# Side-chain replacements in a minibinder against a Maricaulis STAS/SEC14 domain-containing protein

The site on this STAS/SEC14 domain-containing protein from Maricaulis posed a problem of mixed chemistry: a binder had to cover hydrophobic side chains on helices while accommodating the hydroxyls and charges among them. All structures and binding outcomes described here were computed, and none was measured.

Target sequence: MPVILEAGSPASLLLVRFSGTLAPDGAAEDLARISEESAGYSALLADWREAEIALSTIEFMSLTDDWFRMPAARLKAAHIFHAERHKDQAMLFQTKGFLVGGQFRVFSEYGEARSWLDAWTGPRA

Starting 64-residue minibinder: YRKLTPDEQKELDQIQADFVETVRKINERAARAGGKGFTEEDQKRAGAAAIADFDNQVAELYAQ

The binder's first helix ran from target Thr57 and Ile58 to Asp88, Met91, Leu92 and Thr95. Its second helix met target Phe98, Leu99, Met61 and Ile58. Each trial made two replacements in the incumbent, the best binder to that point, and was compared with it.

## 1. Gln43→Arg and Ile51→Ala

This pair was predicted to destabilize the complex greatly. Binder Gln43 had rested against target Phe98, and Ile51 against target Met61. Alanine removes most of a hydrophobic side chain and arginine adds a charge, but the variant could not be placed reliably enough to examine either effect.

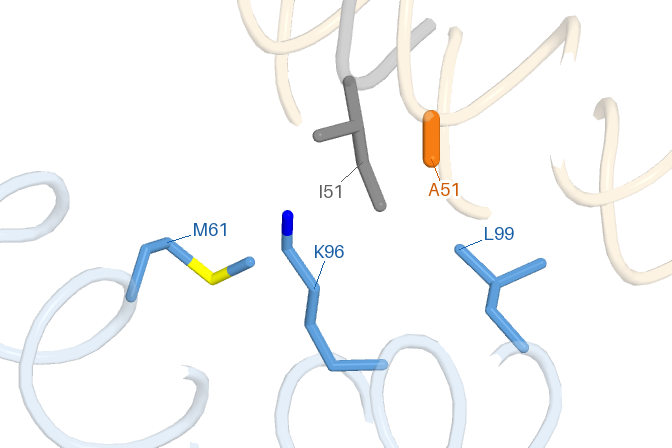
Ile51→Ala near target Met61, Lys96 and Leu99, with the old side chain gray, the new one orange and target residues blue. Dashes in these pictures mark polar contacts in a single prediction; some don't hold up in repeat predictions, and the text doesn't count them.

## 2. Leu12→Asn and Glu40→Asp

Predicted binding was reduced. Binder Leu12 had lain against target Ile58, which the polar asparagine only grazed, so lost hydrophobic cover was a plausible cause. Asp40 kept the contact with target Phe98, and binder Gln16 gained a hydrogen bond to target Thr57.

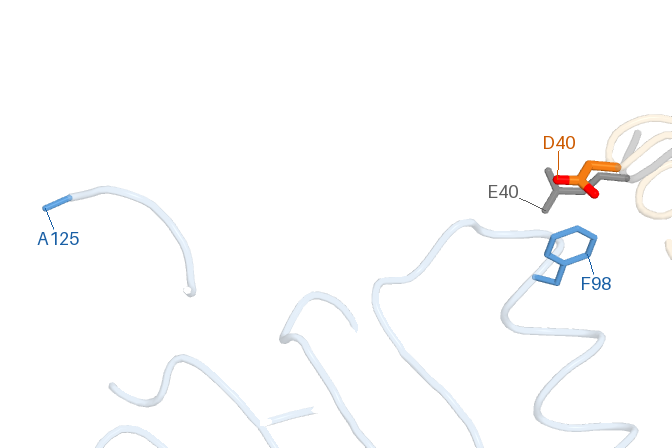
Edit Glu40→Asp with target Phe98 and Ala125.

## 3. Lys44→Pro and Ile51→Met

These replacements were expected to hurt severely. Met51 reached beyond target Met61 to Thr95, Lys96 and Leu99. However, where binder Lys44 had covered target Phe98 and Leu99, proline merely brushed Leu99, and binder Glu40 and Gln43 also left Phe98. Proline lacks a backbone amide hydrogen and may have distorted the second helix.

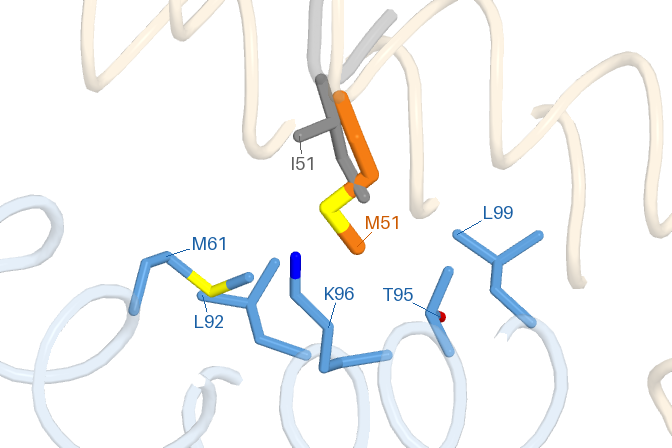
Ile51→Met among target Met61, Leu92, Thr95, Lys96 and Leu99.

## 4. Gln16→Asp and Val20→Ile

Predicted binding improved, and this variant became the incumbent. Binder Gln16 had contacted target Thr57 and Ile58 and hydrogen-bonded to their backbone; the shorter aspartate engaged only Thr57, with a hydrogen bond. Ile20, one carbon larger than valine, added target Met91 to its contact with Asp88. Binder Phe54 gained target Thr57, while Leu12 lost target Ile58. Either replacement could have supplied the benefit.

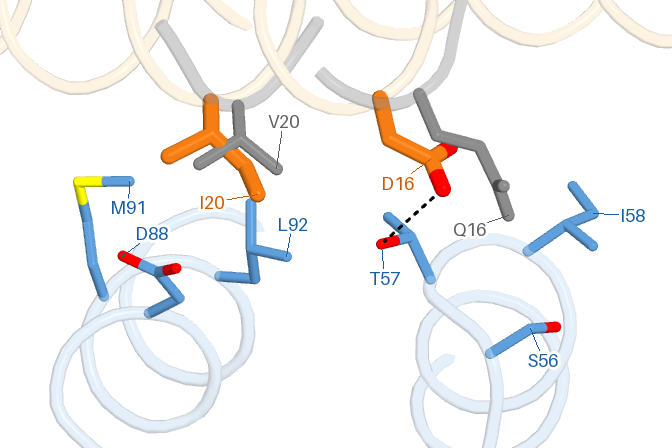
Val20→Ile and Gln16→Asp with target Thr57, Ile58, Asp88 and Met91.

## 5. Gln43→Leu and Lys44→Phe

The pair was predicted to destabilize the complex. Both new side chains kept their predecessors' partners, target Phe98 for Leu43 and Phe98 and Leu99 for Phe44. Binder Leu12 regained target Ile58, but Glu40 lost target Phe98 and Asp16 lost its hydrogen bond. Greater hydrophobicity alone was apparently insufficient beside this nonpolar patch.

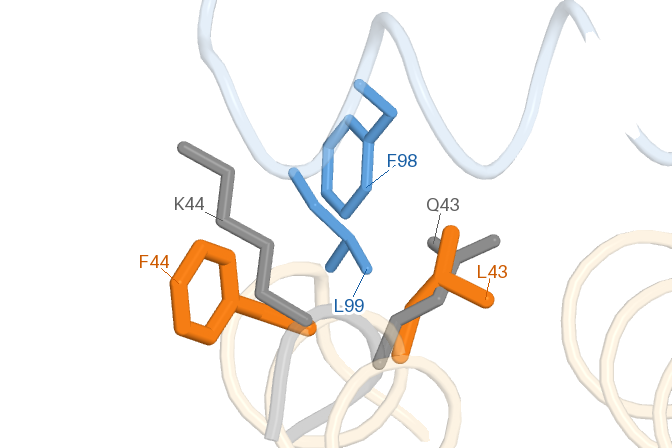
Lys44→Phe and Gln43→Leu beside target Phe98 and Leu99.

## 6. Val23→Met and Gln43→Met

Predicted binding fell sharply. Binder Val23 had nestled among target Met91, Leu92 and Thr95, and methionine lost Leu92 despite its length. Met43 still met target Phe98, and binder Asn27 gained target Met91. Position 23 may have suited a compact, branched side chain, although its effect was not isolated.

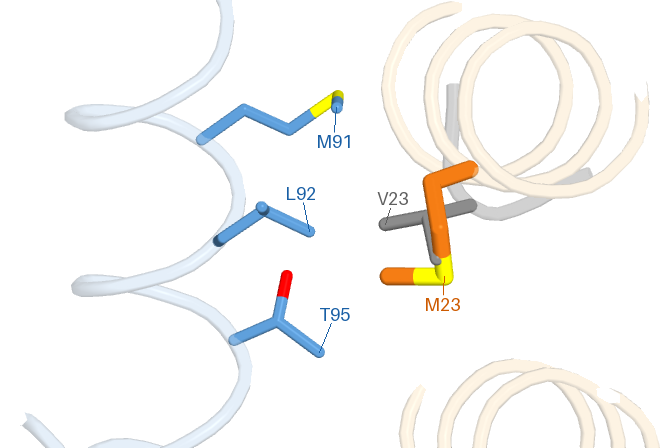
Val23→Met with target Met91, Leu92 and Thr95.

## 7. Ile20→Thr and Ile51→Leu

A large destabilization was predicted. Binder Ile20 had contacted target Asp88 and Met91, and Ile51 had contacted target Met61. Threonine is smaller and more polar than isoleucine, whereas leucine differs in branching. With no trustworthy arrangement of the complex, the cause remained open.

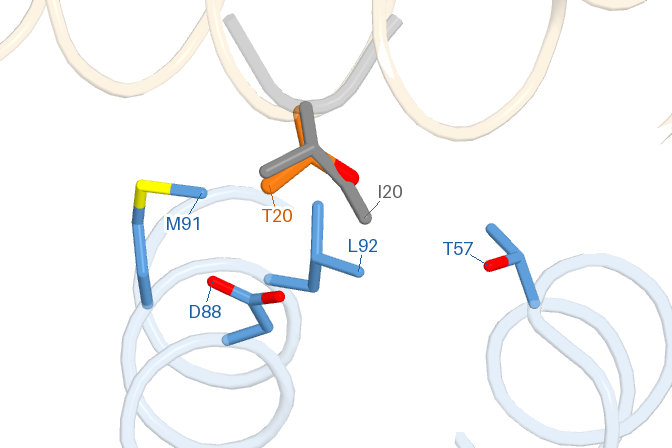
Ile20→Thr near target Asp88, Met91 and Leu92.

## 8. Ala48→Arg and Phe54→Trp

This combination was expected to help and became the incumbent. Arg48 met target Leu99 as alanine had, but offered a longer aliphatic stem. The larger ring of Trp54 kept target Thr57 and Ile58 and added Met61. Binder Leu12 regained target Ile58, while Asp16 lost its hydrogen bond to target Thr57. Fuller cover of nonpolar surface, from either replacement, could explain the gain.

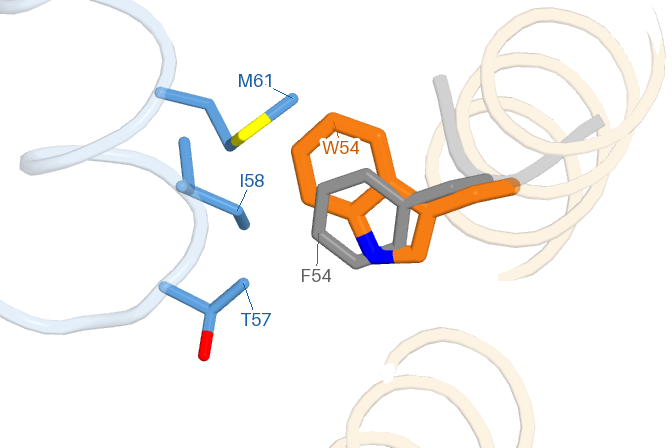
Phe54→Trp with target Thr57, Ile58 and Met61.

## 9. Lys3→Ile and Trp54→Phe

Predicted binding was essentially unchanged, so the incumbent stayed. Binder position 3, in a loop, made no lasting target contact in either form. Phe54 gave up target Met61, and binder Leu12 left target Ile58. In exchange, binder Tyr1 met target Glu59, Val23 met target Leu92, and Asp16 recovered its hydrogen bond. Either aromatic ring seemed workable, which hinted that Arg48 had contributed in trial 8.

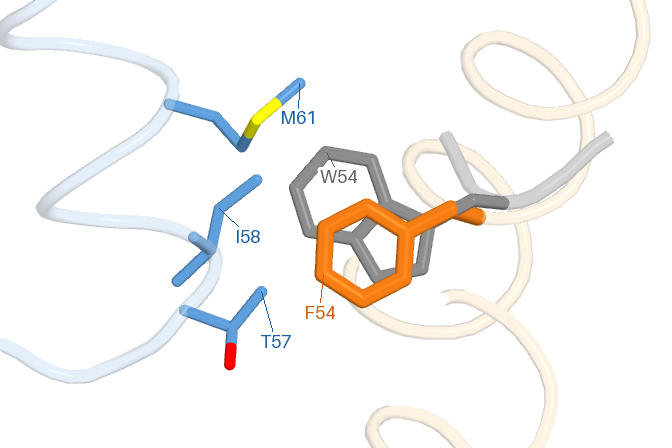
Trp54→Phe with target Thr57, Ile58 and Met61.

## 10. Val23→Thr and Lys44→Glu

These replacements were expected to hurt badly. Thr23, shaped like valine, retained target Met91 and Thr95. Glu44 retained target Leu99 but lost Phe98. The shorter, negatively charged side chain was therefore the likelier cause, perhaps because it covered the aromatic ring less well than lysine.

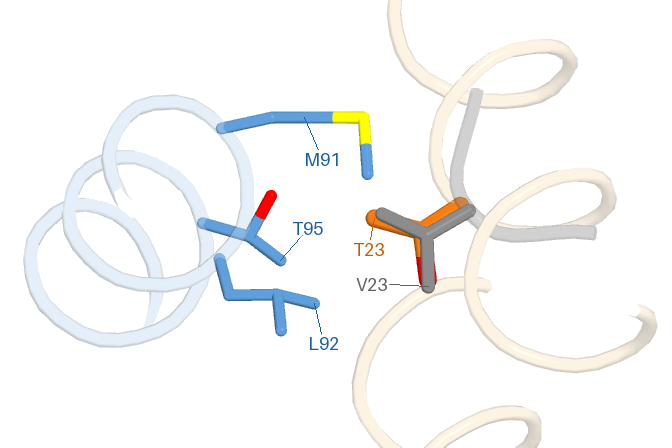
Val23→Thr with target Met91, Leu92 and Thr95.

## 11. Lys44→Pro and Arg48→Pro

Predicted binding was greatly reduced. Pro44 lost steady contact with target Phe98 and Leu99, although Pro48 still touched Leu99 and binder Tyr62 gained target Ile58. Prolines one turn apart probably disrupted the second helix, consistent with trial 3.

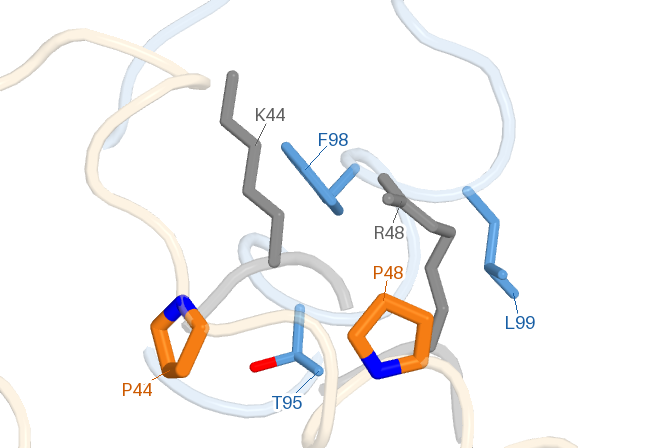
Lys44→Pro and Arg48→Pro near target Thr95, Phe98 and Leu99, with the old binder laid onto the new pose.

## 12. Lys44→Glu and Trp54→Arg

The complex was predicted to be far less stable, and its geometry was too uncertain to read. Binder Lys44 had covered target Phe98 and Leu99, and Trp54 had covered target Thr57, Ile58 and Met61. A charge at position 54 would suit that largely nonpolar surface poorly, but Glu44 had already accompanied a large loss.

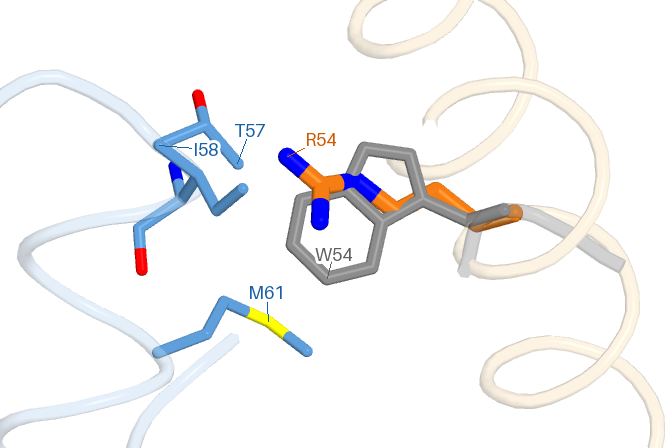
Trp54→Arg near target Thr57, Ile58 and Met61.

## 13. Lys44→Leu and Val58→Ala

Predicted binding dropped steeply. Leu44 preserved the contacts with target Phe98 and Leu99. Binder Val58 had sat against target Ile58, which alanine scarcely reached, and binder Asn27 lost its hydrogen bond to target Thr95. Those losses may have mattered, as may the removal of lysine's charge.

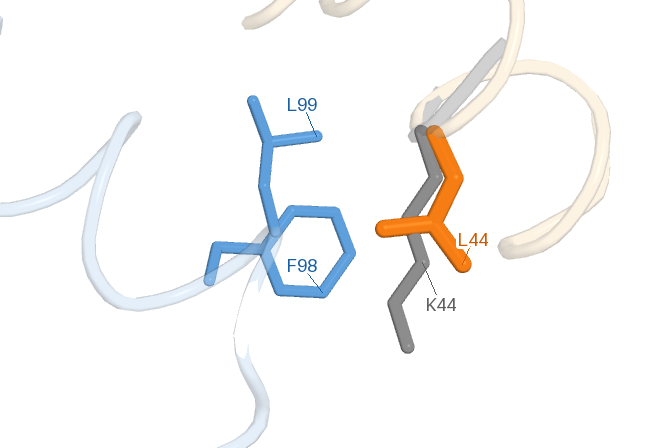
Lys44→Leu beside target Phe98 and Leu99.

## 14. Leu12→Phe and Ile20→Trp

This pair was predicted to destabilize the complex severely. In the incumbent, binder Leu12 contacted target Ile58, and Ile20 contacted target Asp88. The bulky rings might have crowded the first helix away from the target, but no dependable structure emerged to test that idea.

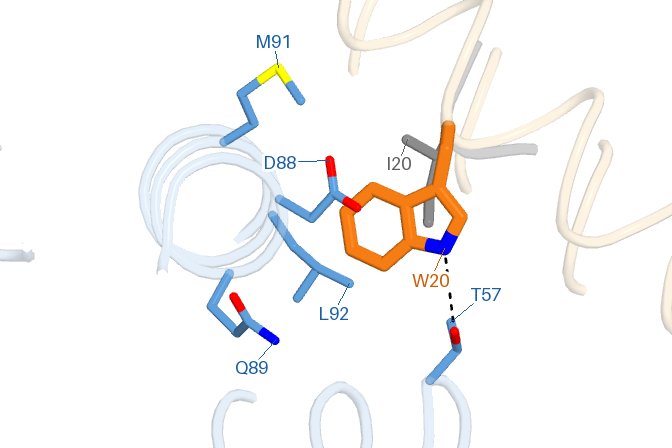
Ile20→Trp near target Asp88, Gln89, Met91 and Leu92.

## 15. Phe19→Tyr and Val23→Ser

A large reduction in binding was predicted. Tyr19 kept target Met61 and Leu92 but lost Thr57, and Ser23 kept target Met91 but lost Thr95. Binder Arg24 left target Met91, Ile51 moved from target Met61 to Lys96, and Tyr62 gained target Ile58. Adding hydroxyls while shrinking position 23 probably unsettled the hydrophobic center of the interface.

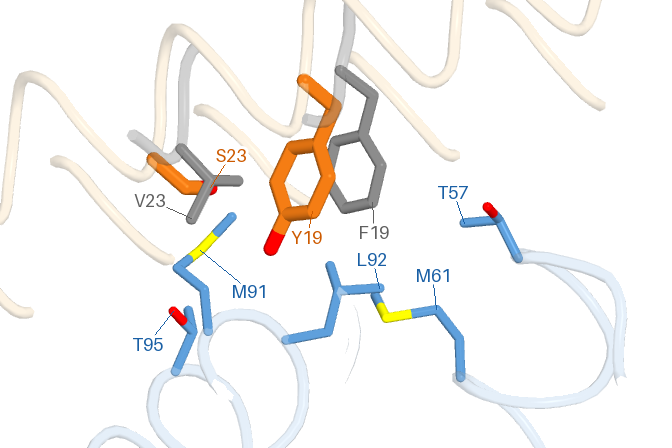
Phe19→Tyr and Val23→Ser among target Thr57, Met61, Met91, Leu92 and Thr95.

## 16. Val23→Thr and Glu40→Gln

Predicted binding held about level, and the incumbent was retained. Thr23 still met target Met91 and Thr95, and Gln40 still met target Phe98. Both replacements preserved shape, suggesting that polarity at position 23 and loss of charge at position 40 were tolerable. This strengthened the case against Glu44 in trial 10.

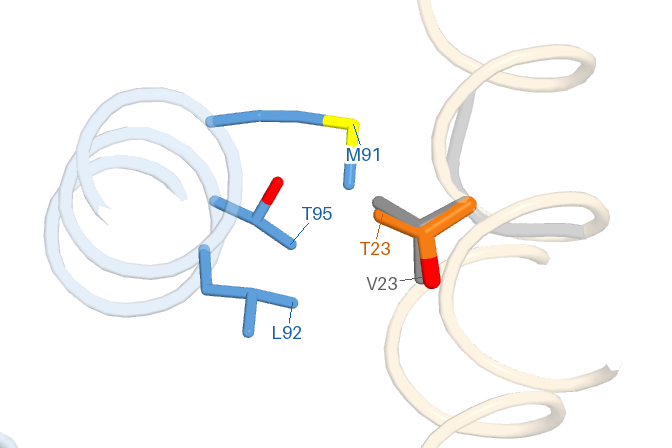
Val23→Thr with target Met91, Leu92 and Thr95.

## 17. Asp16→Gln and Asp18→Asn

Removing these negative charges was expected to hurt. Gln16 contacted target Thr57 as aspartate had, without recovering its original backbone hydrogen bonds, and binder position 18 had no stable target partner in either form. The contacts did not explain the decline, though it was consistent with a contribution from Asp16 in trial 4.

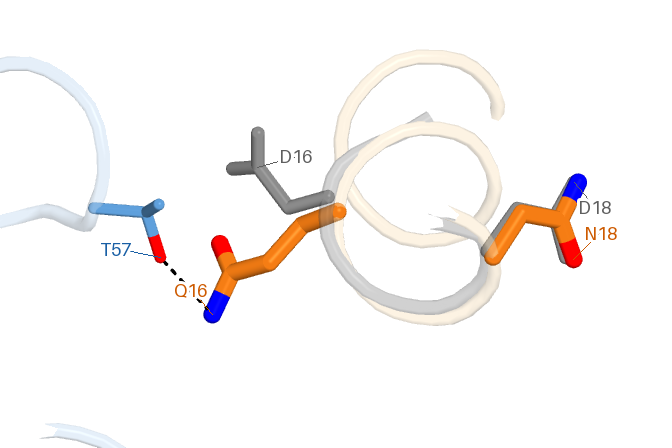
Asp16→Gln and Asp18→Asn with target Thr57.

## What the predictions favored

The best design came from trial 8 and carried Gln16→Asp, Val20→Ile, Ala48→Arg and Phe54→Trp. Its interface was modelled with confidence, and its predicted binding improved on the start.

Final sequence: YRKLTPDEQKELDQIDADFIETVRKINERAARAGGKGFTEEDQKRAGRAAIADWDNQVAELYAQ

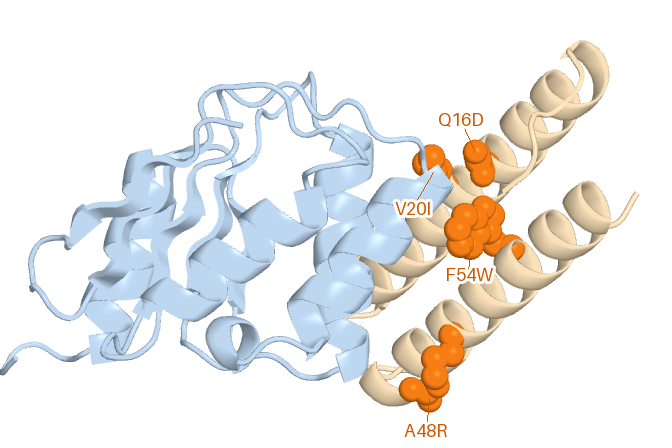
The final complex, with the target pale blue, the binder pale orange and side chains that differ from the start as orange spheres.

Because replacements came in pairs, preferences at single positions remained inferences. The predictions favored a hydrophobic center, with binder Phe19 against target Thr57, Met61 and Leu92, and Ile51 against Met61. Binder position 23 suited compact, branched valine or threonine against target Met91 and Thr95. Around target Ile58, they favored binder Leu12, Val58 and an aromatic ring at position 54.

Elsewhere, binder Asp16 met target Thr57 and Ile20 met target Asp88. The Arg24 salt bridge to target Asp88 and the Asn27 hydrogen bond to target Thr95 persisted, though neither residue was varied. Target Phe98 and Leu99 were best served by long side chains with polar tips: binder Glu40 or Gln40, Gln43, Lys44 and Arg48.

The predictions argued against prolines in the second helix, shrinking the hydrophobic contact residues, and paired aromatic bulk at positions 12 and 20. Every variant that replaced binder Gln43, Lys44 or Ile51 had reduced predicted binding, even when the new side chain was more hydrophobic or reached further.